We start with a 117-residue nanobody set against a largely helical face of its target, the carrier domain of novobiocin biosynthesis protein H from Streptomyces niveus. Every structure and binding outcome here is computed, and none has been measured.

Target: GPRTPAEKVLCDIFRDLFDLVEIDVRSNFFEMGGNSILAVDLIQRAQEAGLTLMPRTVIDHPTIEQLAAIATLEE

Starting nanobody: EVQLVESGGGLVQPGRSLTLSCAASGSLSDDYVYGWYRQAPGKQRELVAAIRDGETLYADSVKGRFTISRDNAKNSIYLQMNSLRPEDTALYYCARFSFDDEENFYWGQGTQVTVSS

Predicted starting complex, target first:
């Protein structure tokens, strides 16, 4: 499960975007069926929760665990 | 290679409106997301609005005030900004990106919007 506040936020977003009850922080956004508009939706939702994600970041680091680590560093 | 050129920035008073334009050097594609980002001094670049095909997304801070649109015939993306506030002051960037391809991030040079009395 999520270990940090950033991971918890991203887990909530991923579950909502993919309509899931459970999610693994190591699951790959694109392997789960993520696409360009869902990625922008992810970016917008993360931004509103205080986590800034650039588009390149989502491509290069497509898991919750990876994205949370980058967002934590920016705090 | 795609070039994106923004225009329409300027100095305006709070409460006024401004329209930003972004001209693409080639035809617009339904496979790409087109959007506007902005960066205020000392802050990170943040998403303002995005459009893919007919679907639009907006940052909460601009919902109800800003409208993104595209004109395929003119290869252009627009941002209509109404009820401008001082906190909207920033360098506004047009962008084209796709999350399906590594070579798909293009940014314009930016156009300055300053909202001040």
């Amino acid at each position: 499960g999520p270990r940090t506040p950033a991971e918890k936020v991203l887990c909530d977003i991923f579950r909502d975007l993919f309509d899931l009850v459970e999610i693994d922080v190591r699951s790959n956004f694109f392997e789960m069926g993520g696409n360009s508009i869902l990625a922008v939706d992810l970016i917008q939702r993360a931004q509103e929760a205080g986590l800034t994600l650039m588009p390149r970041t989502v491509i290069d680091h497509p898991t919750i665990e990876q994205l949370a680590a980058i967002a934590t560093l920016e705090e | 290679e795609v070039q994106l050129v923004e225009s329409g920035g300027g100095l305006v008073q709070p409460g006024r409106s401004l329209t930003l334009s972004c001209a693409a050097s080639g035809s617009l594609s339904d496979d790409y997301v087109y959007g506007w980002y902005r960066q205020a001094p000392g802050k990170q670049r943040e998403l303002v609005a995005a459009i893919r095909d007919g679907e639009t997304l907006y940052a909460d801070s601009v919902k109800g005030r800003f409208t993104i649109s595209r004109d395929n015939a003119k290869n252009s993306i627009y941002l209509q900004m109404n009820s401008l506030r001082p906190e909207d002051t920033a360098l506004y960037y047009c962008a084209r990106f796709s999350f399906d391809d590594e070579e798909n991030f293009y940014w314009g040079q930016g156009t300055q919007v300053t909202v001040s009395s």

Numbering runs sequentially along each chain, without an antibody scheme. All three binding loops take part. In CDR1, the binder's Val33 rests on target Ser36 and Val40. In CDR2, its Arg52 meets target Ile37, and its Leu57 meets target Val40 and Asp41. In CDR3, its Phe97, Phe99 and Phe105 gather around target Pro55. The framework adds contacts of its own.

## Phe105Tyr

The binder's Phe105, in CDR3, lies against target Pro55. Would Phe105Tyr make a stronger or a weaker candidate?

Stronger, the prediction suggests, and this mutant becomes the current lead. The ring stays on Pro55 while the pose shifts. In the binder's framework, Gln44 and the Arg45 backbone now engage target Gln47, and binder Leu47 reaches target Val40. The gain may come from this reseating, since the added hydroxyl has no evident hydrogen-bond partner on the target.

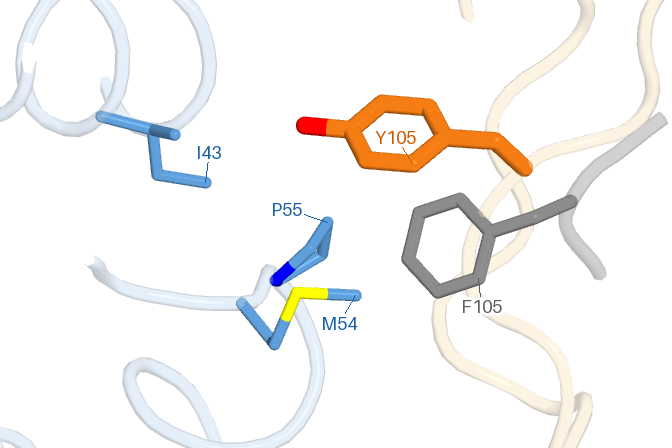
Phe105Tyr beside target Ile43, Met54 and Pro55, with the old side chain gray, the new one orange and target residues blue. Each close-up shows one of several predicted models, with close polar atoms joined by dashes; some don't hold up in repeat predictions, and the text doesn't count them.

## Thr56Ile

The binder's Thr56, in CDR2, only grazes target Ile37. How does Thr56Ile fare against the current lead?

About equally in the prediction, so threonine stays. Isoleucine finds no lasting contact, and binder Ala50 loses touch with target Ile37. Extra hydrophobic surface probably earns little when it has nothing to cover.

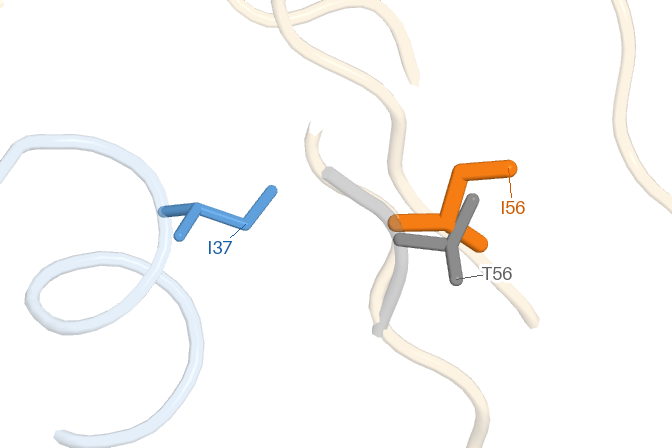
Thr56Ile near target Ile37.

## Asn104Val

In CDR3, the binder's Asn104 touches target Met54 and Pro55 and hydrogen-bonds to the backbone of target Arg56. Suppose we swap in Asn104Val: is that an upgrade?

No, it is a predicted downgrade, and asparagine stays. Valine holds no steady contact with the target. Its side chain cannot form the hydrogen bond, which may be what keeps this part of the loop in place.

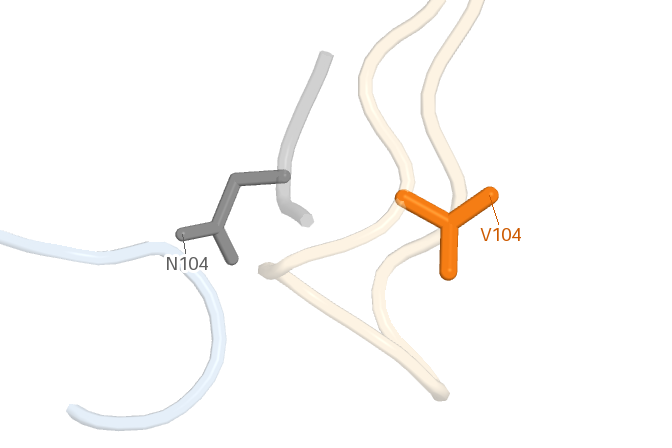
Asn104Val, with no target residue close enough to draw.

## Leu57Lys

The binder's Leu57, in CDR2, lies across target Ile37, Val40 and Asp41 in the current lead. What is your call on Leu57Lys: keep, cut or indifferent?

Cut, because predicted binding worsens. Lysine touches the same residues and even forms a salt bridge with Asp41. But the pose shifts, trading the framework contacts gained with Phe105Tyr for others. The charge pair apparently does not repay the loss of leucine's hydrophobic fit.

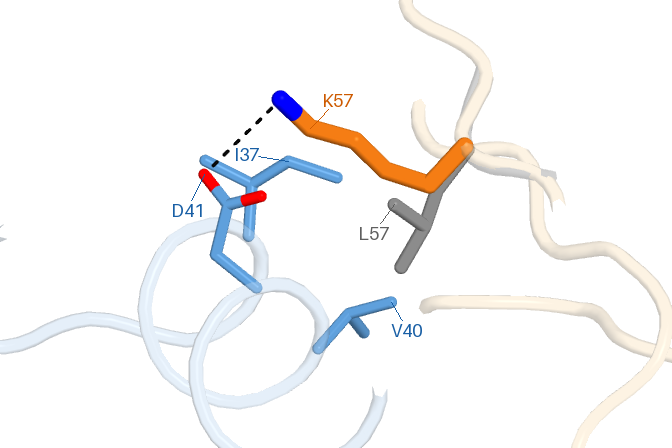
Leu57Lys beside target Ile37, Val40 and Asp41.

## Leu57Gly

Leu57Gly removes that same binder side chain from target Ile37, Val40 and Asp41. Does it weaken or strengthen the grip?

It weakens the modelled grip, so leucine remains. Glycine just brushes Ile37, the framework lets go of target Gln47, and binder Arg52 loses a hydrogen bond to target Ser36. Taken with the lysine result, this suggests the patch favors uncharged, hydrophobic bulk.

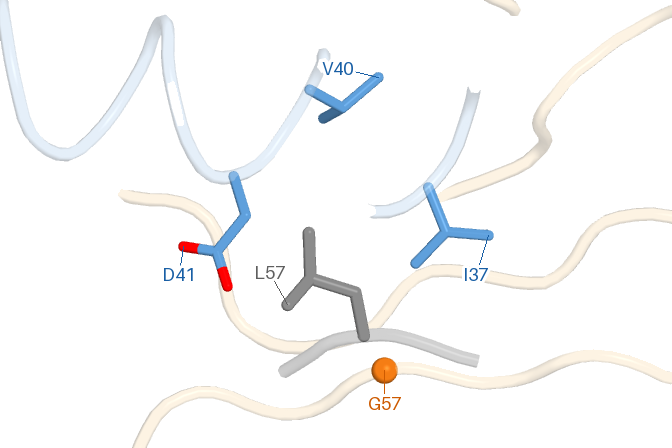
Leu57Gly with target Ile37, Val40 and Asp41.

## Val33Trp

The binder's Val33, in CDR1, sits on target Ser36 and Val40. Does binding get worse or better with Val33Trp?

Far worse, by the prediction, and the mutation is dropped. The mutant cannot be placed reliably on the target, so we have no new contacts to read. A plausible cause is that tryptophan's double ring is too large for the space valine fills.

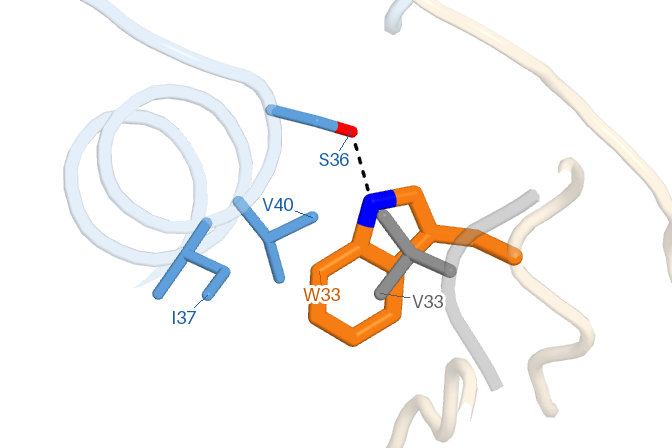
Val33Trp with target Ser36, Ile37 and Val40.

## Phe99Lys

The binder's Phe99, in CDR3, nestles among target Ser36, Ala39, Pro55 and Ile59. Would Phe99Lys be a stronger or a weaker candidate?

Far weaker, it seems from the modelling, and the lead is unchanged. No dependable pose emerges. These neighbors are mostly nonpolar, and putting a charge among them in place of a ring is likely to be costly.

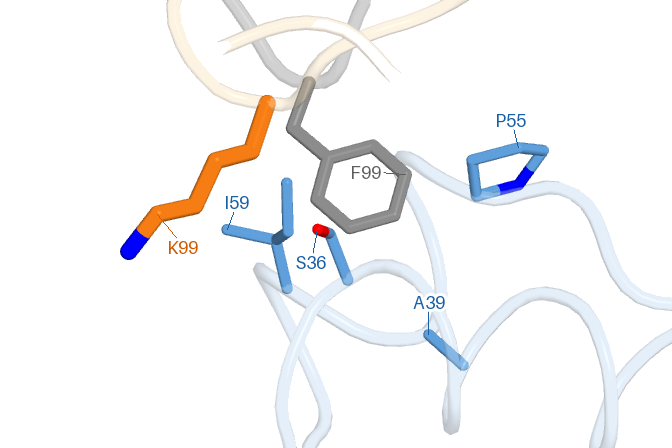
Phe99Lys laid onto the earlier pose, with target Ser36, Ala39, Pro55 and Ile59.

## Phe99Ser

Phe99Ser puts a small, neutral, polar side chain where the binder's ring meets target Ser36, Ala39, Pro55 and Ile59. How does it compare with the current lead?

It is predicted to fare far worse, and phenylalanine stays. Again the binder has no trustworthy placement. Since serine is uncharged, the problem it shares with lysine is probably the loss of a large nonpolar group.

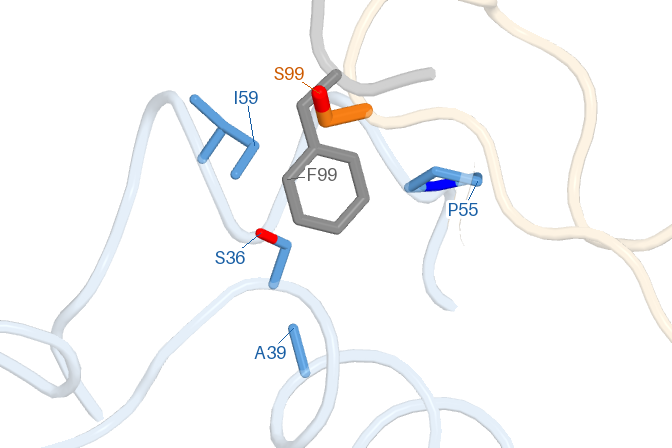
Phe99Ser with target Ser36, Ala39, Pro55 and Ile59.

## Val33Ile

Return to the binder's Val33, on target Ser36 and Val40. Suppose we add a single carbon with Val33Ile: is that an upgrade?

No, the computed result is a downgrade, so valine stays. Isoleucine keeps both contacts and binder Phe99 reaches target Ile43, but binder Ala50 and Arg52 no longer rest against target Ile37. As with tryptophan, size may be the trouble, with even a little extra bulk disturbing the neighboring loop.

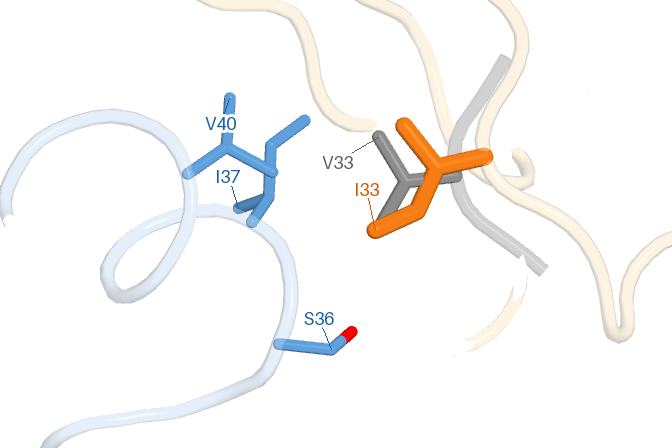
Val33Ile beside target Ser36, Ile37 and Val40.

## Arg52Gln

In CDR2, the binder's Arg52 hydrogen-bonds to target Ser36 and leans on target Ile37. Should we keep Arg52Gln, cut it or be indifferent?

Keep it: predicted binding improves, and this becomes the current lead. Glutamine still lies against Ile37 and now hydrogen-bonds to its backbone, although binder Ala50 and Glu55 loosen from that residue. A shorter, neutral side chain may suit the start of this target helix, where exposed backbone NH groups tend to favor an acceptor over a positive charge.

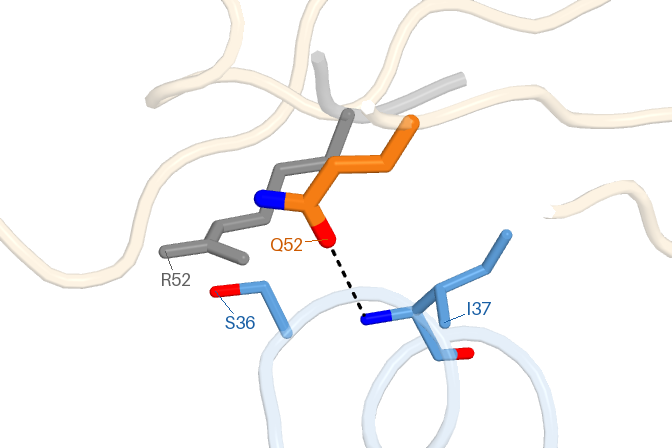
Arg52Gln beside target Ser36 and Ile37.

## Glu55Arg

The binder's Glu55, in CDR2, now only skims target Ile37. Does reversing its charge with Glu55Arg weaken or strengthen the grip?

Neither: the modelled grip is essentially unchanged, and glutamate stays. Arginine does settle against Ile37, but a contact from so flexible a side chain may be worth little.

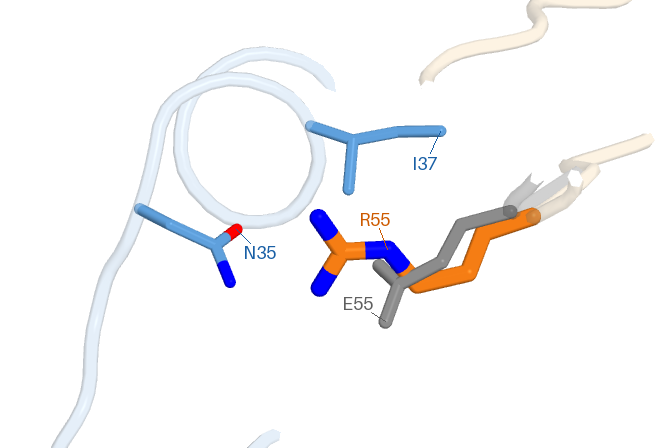
Glu55Arg near target Asn35 and Ile37.

## Phe97Ile

The binder's Phe97, in CDR3, touches target Ser36, Val40 and Pro55. Does binding get worse or better with Phe97Ile?

Better, the prediction says, and this mutant is now the current lead. Isoleucine touches only Val40, but binder Phe99 extends to target Val40 and Ile43. Target Ile37 regains binder Glu55 while losing binder Val33 and Gln52, hydrogen bond included. The smaller side chain plausibly gives Phe99 room to seat more fully.

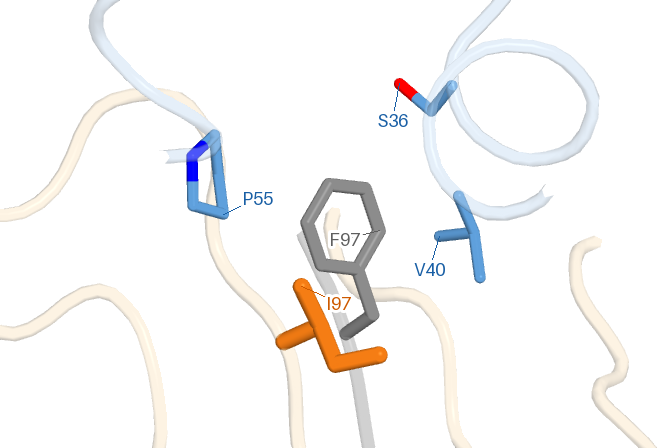
Phe97Ile with target Ser36, Val40 and Pro55.

## Glu55Arg alongside Ile97

The binder's Glu55 now rests properly on target Ile37. In this setting, would Glu55Arg make a stronger or a weaker candidate?

Neither, as it is predicted to be equivalent, and the lead stands. Arginine keeps the same contact. With opposite charges doing equally well in both settings, charge seems to matter little here.

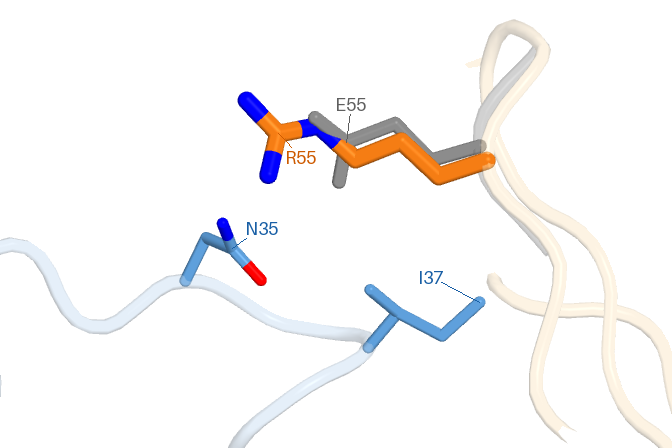
Glu55Arg with target Asn35 and Ile37.

## Gly54Arg

The binder's Gly54, in CDR2, has no persistent contact with the target. How does Gly54Arg fare?

About equally in the modelling, so it is not carried forward. Arginine finds no steady partner either, and probably points into solvent.

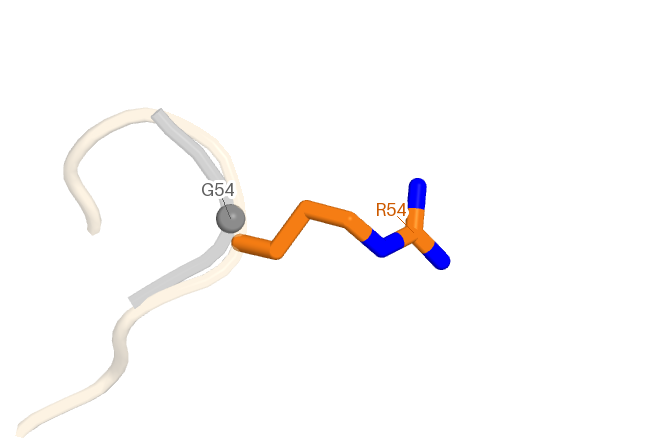
Gly54Arg, with no target residue near enough to show.

## Phe99Val

The binder's Phe99 now meets target Ser36, Ala39, Val40, Ile43, Pro55 and Ile59. Suppose we try Phe99Val, smaller but still hydrophobic: is that an upgrade?

No, it is a predicted downgrade, and the ring stays. Valine keeps target Ser36, Pro55 and Ile59 but loses the rest, while binder Val33 picks up target Ile37. The setback is milder than those with lysine or serine on an earlier lead, suggesting that both nonpolar character and size matter.

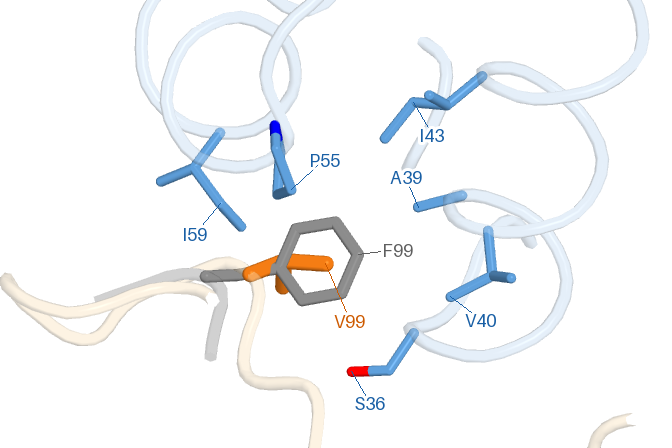
Phe99Val with target Ser36, Ala39, Val40, Ile43, Pro55 and Ile59.

## Asp101Glu

In CDR3, the binder's Asp101 hydrogen-bonds through its backbone to target Arg56. What is your call on Asp101Glu: keep, cut or indifferent?

Indifferent, since computed binding is flat, and aspartate stays. Glutamate preserves both the bond and the charge. A backbone contact presumably depends little on side-chain length.

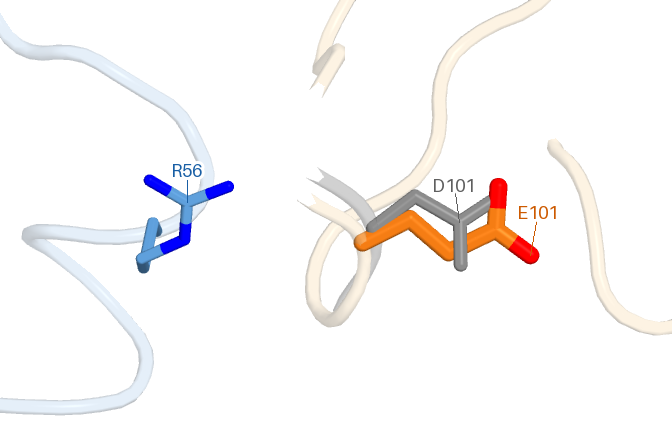
Asp101Glu beside target Arg56.

## Tyr105Lys

The binder's Tyr105, in CDR3, covers target Met54 and Pro55. Does Tyr105Lys weaken or strengthen the grip?

It greatly weakens the predicted grip, and tyrosine stays. Lysine makes no lasting contact, binder Gln44 leaves target Gln47, and binder Phe99 leaves target Ile43. Phenylalanine and tyrosine both offer proline a flat aromatic face, which probably helps to seat the wider interface.

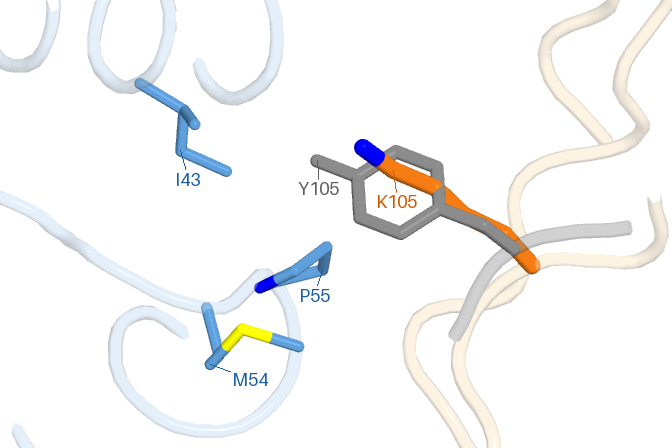
Tyr105Lys with target Ile43, Met54 and Pro55.

## What the target wants

The best design overall is Arg52Gln/Phe97Ile/Phe105Tyr. It is predicted to bind far better than the start, and its interface is modelled with confidence.

Final nanobody: EVQLVESGGGLVQPGRSLTLSCAASGSLSDDYVYGWYRQAPGKQRELVAAIQDGETLYADSVKGRFTISRDNAKNSIYLQMNSLRPEDTALYYCARISFDDEENYYWGQGTQVTVSS

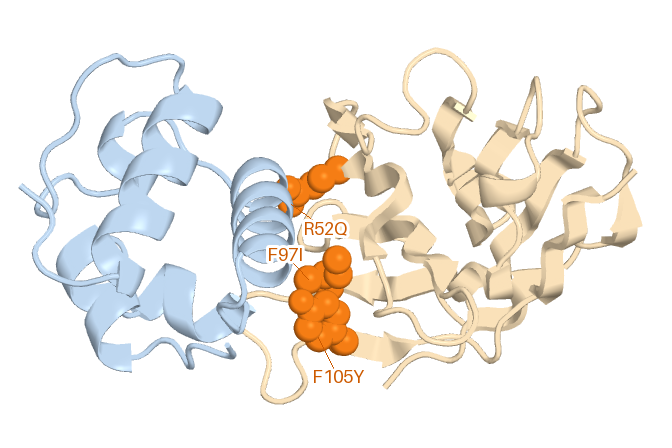
The final complex, with the target pale blue, the binder pale orange and the Arg52Gln/Phe97Ile/Phe105Tyr side chains as orange spheres.

The predictions favor a well-fitted hydrophobic cover for the target surface around Val40 and Pro55. Two binder rings are central: Phe99, reaching from target Ala39 and Ile43 to Pro55 and Ile59, and Tyr105, on target Met54 and Pro55. Around them, the binder does best with a compact Val33, isoleucine over phenylalanine at 97, and Leu57 across target Ile37, Val40 and Asp41.

Among the binder's polar residues, the predictions favor keeping Asn104 and prefer glutamine to arginine at 52, although Gln52 loses its target contacts in the final design. Framework residues 44, 45 and 47 support the pose against target Gln44 and Gln47. Binder positions 54, 55, 56 and 101 tolerate the mutations tried, without benefit.

The changes to avoid in the binder, on these predictions, are enlarging residue 33, shrinking 57 or 99, putting valine at 104, and placing lysine at 57, 99 or 105, even where it can form a salt bridge.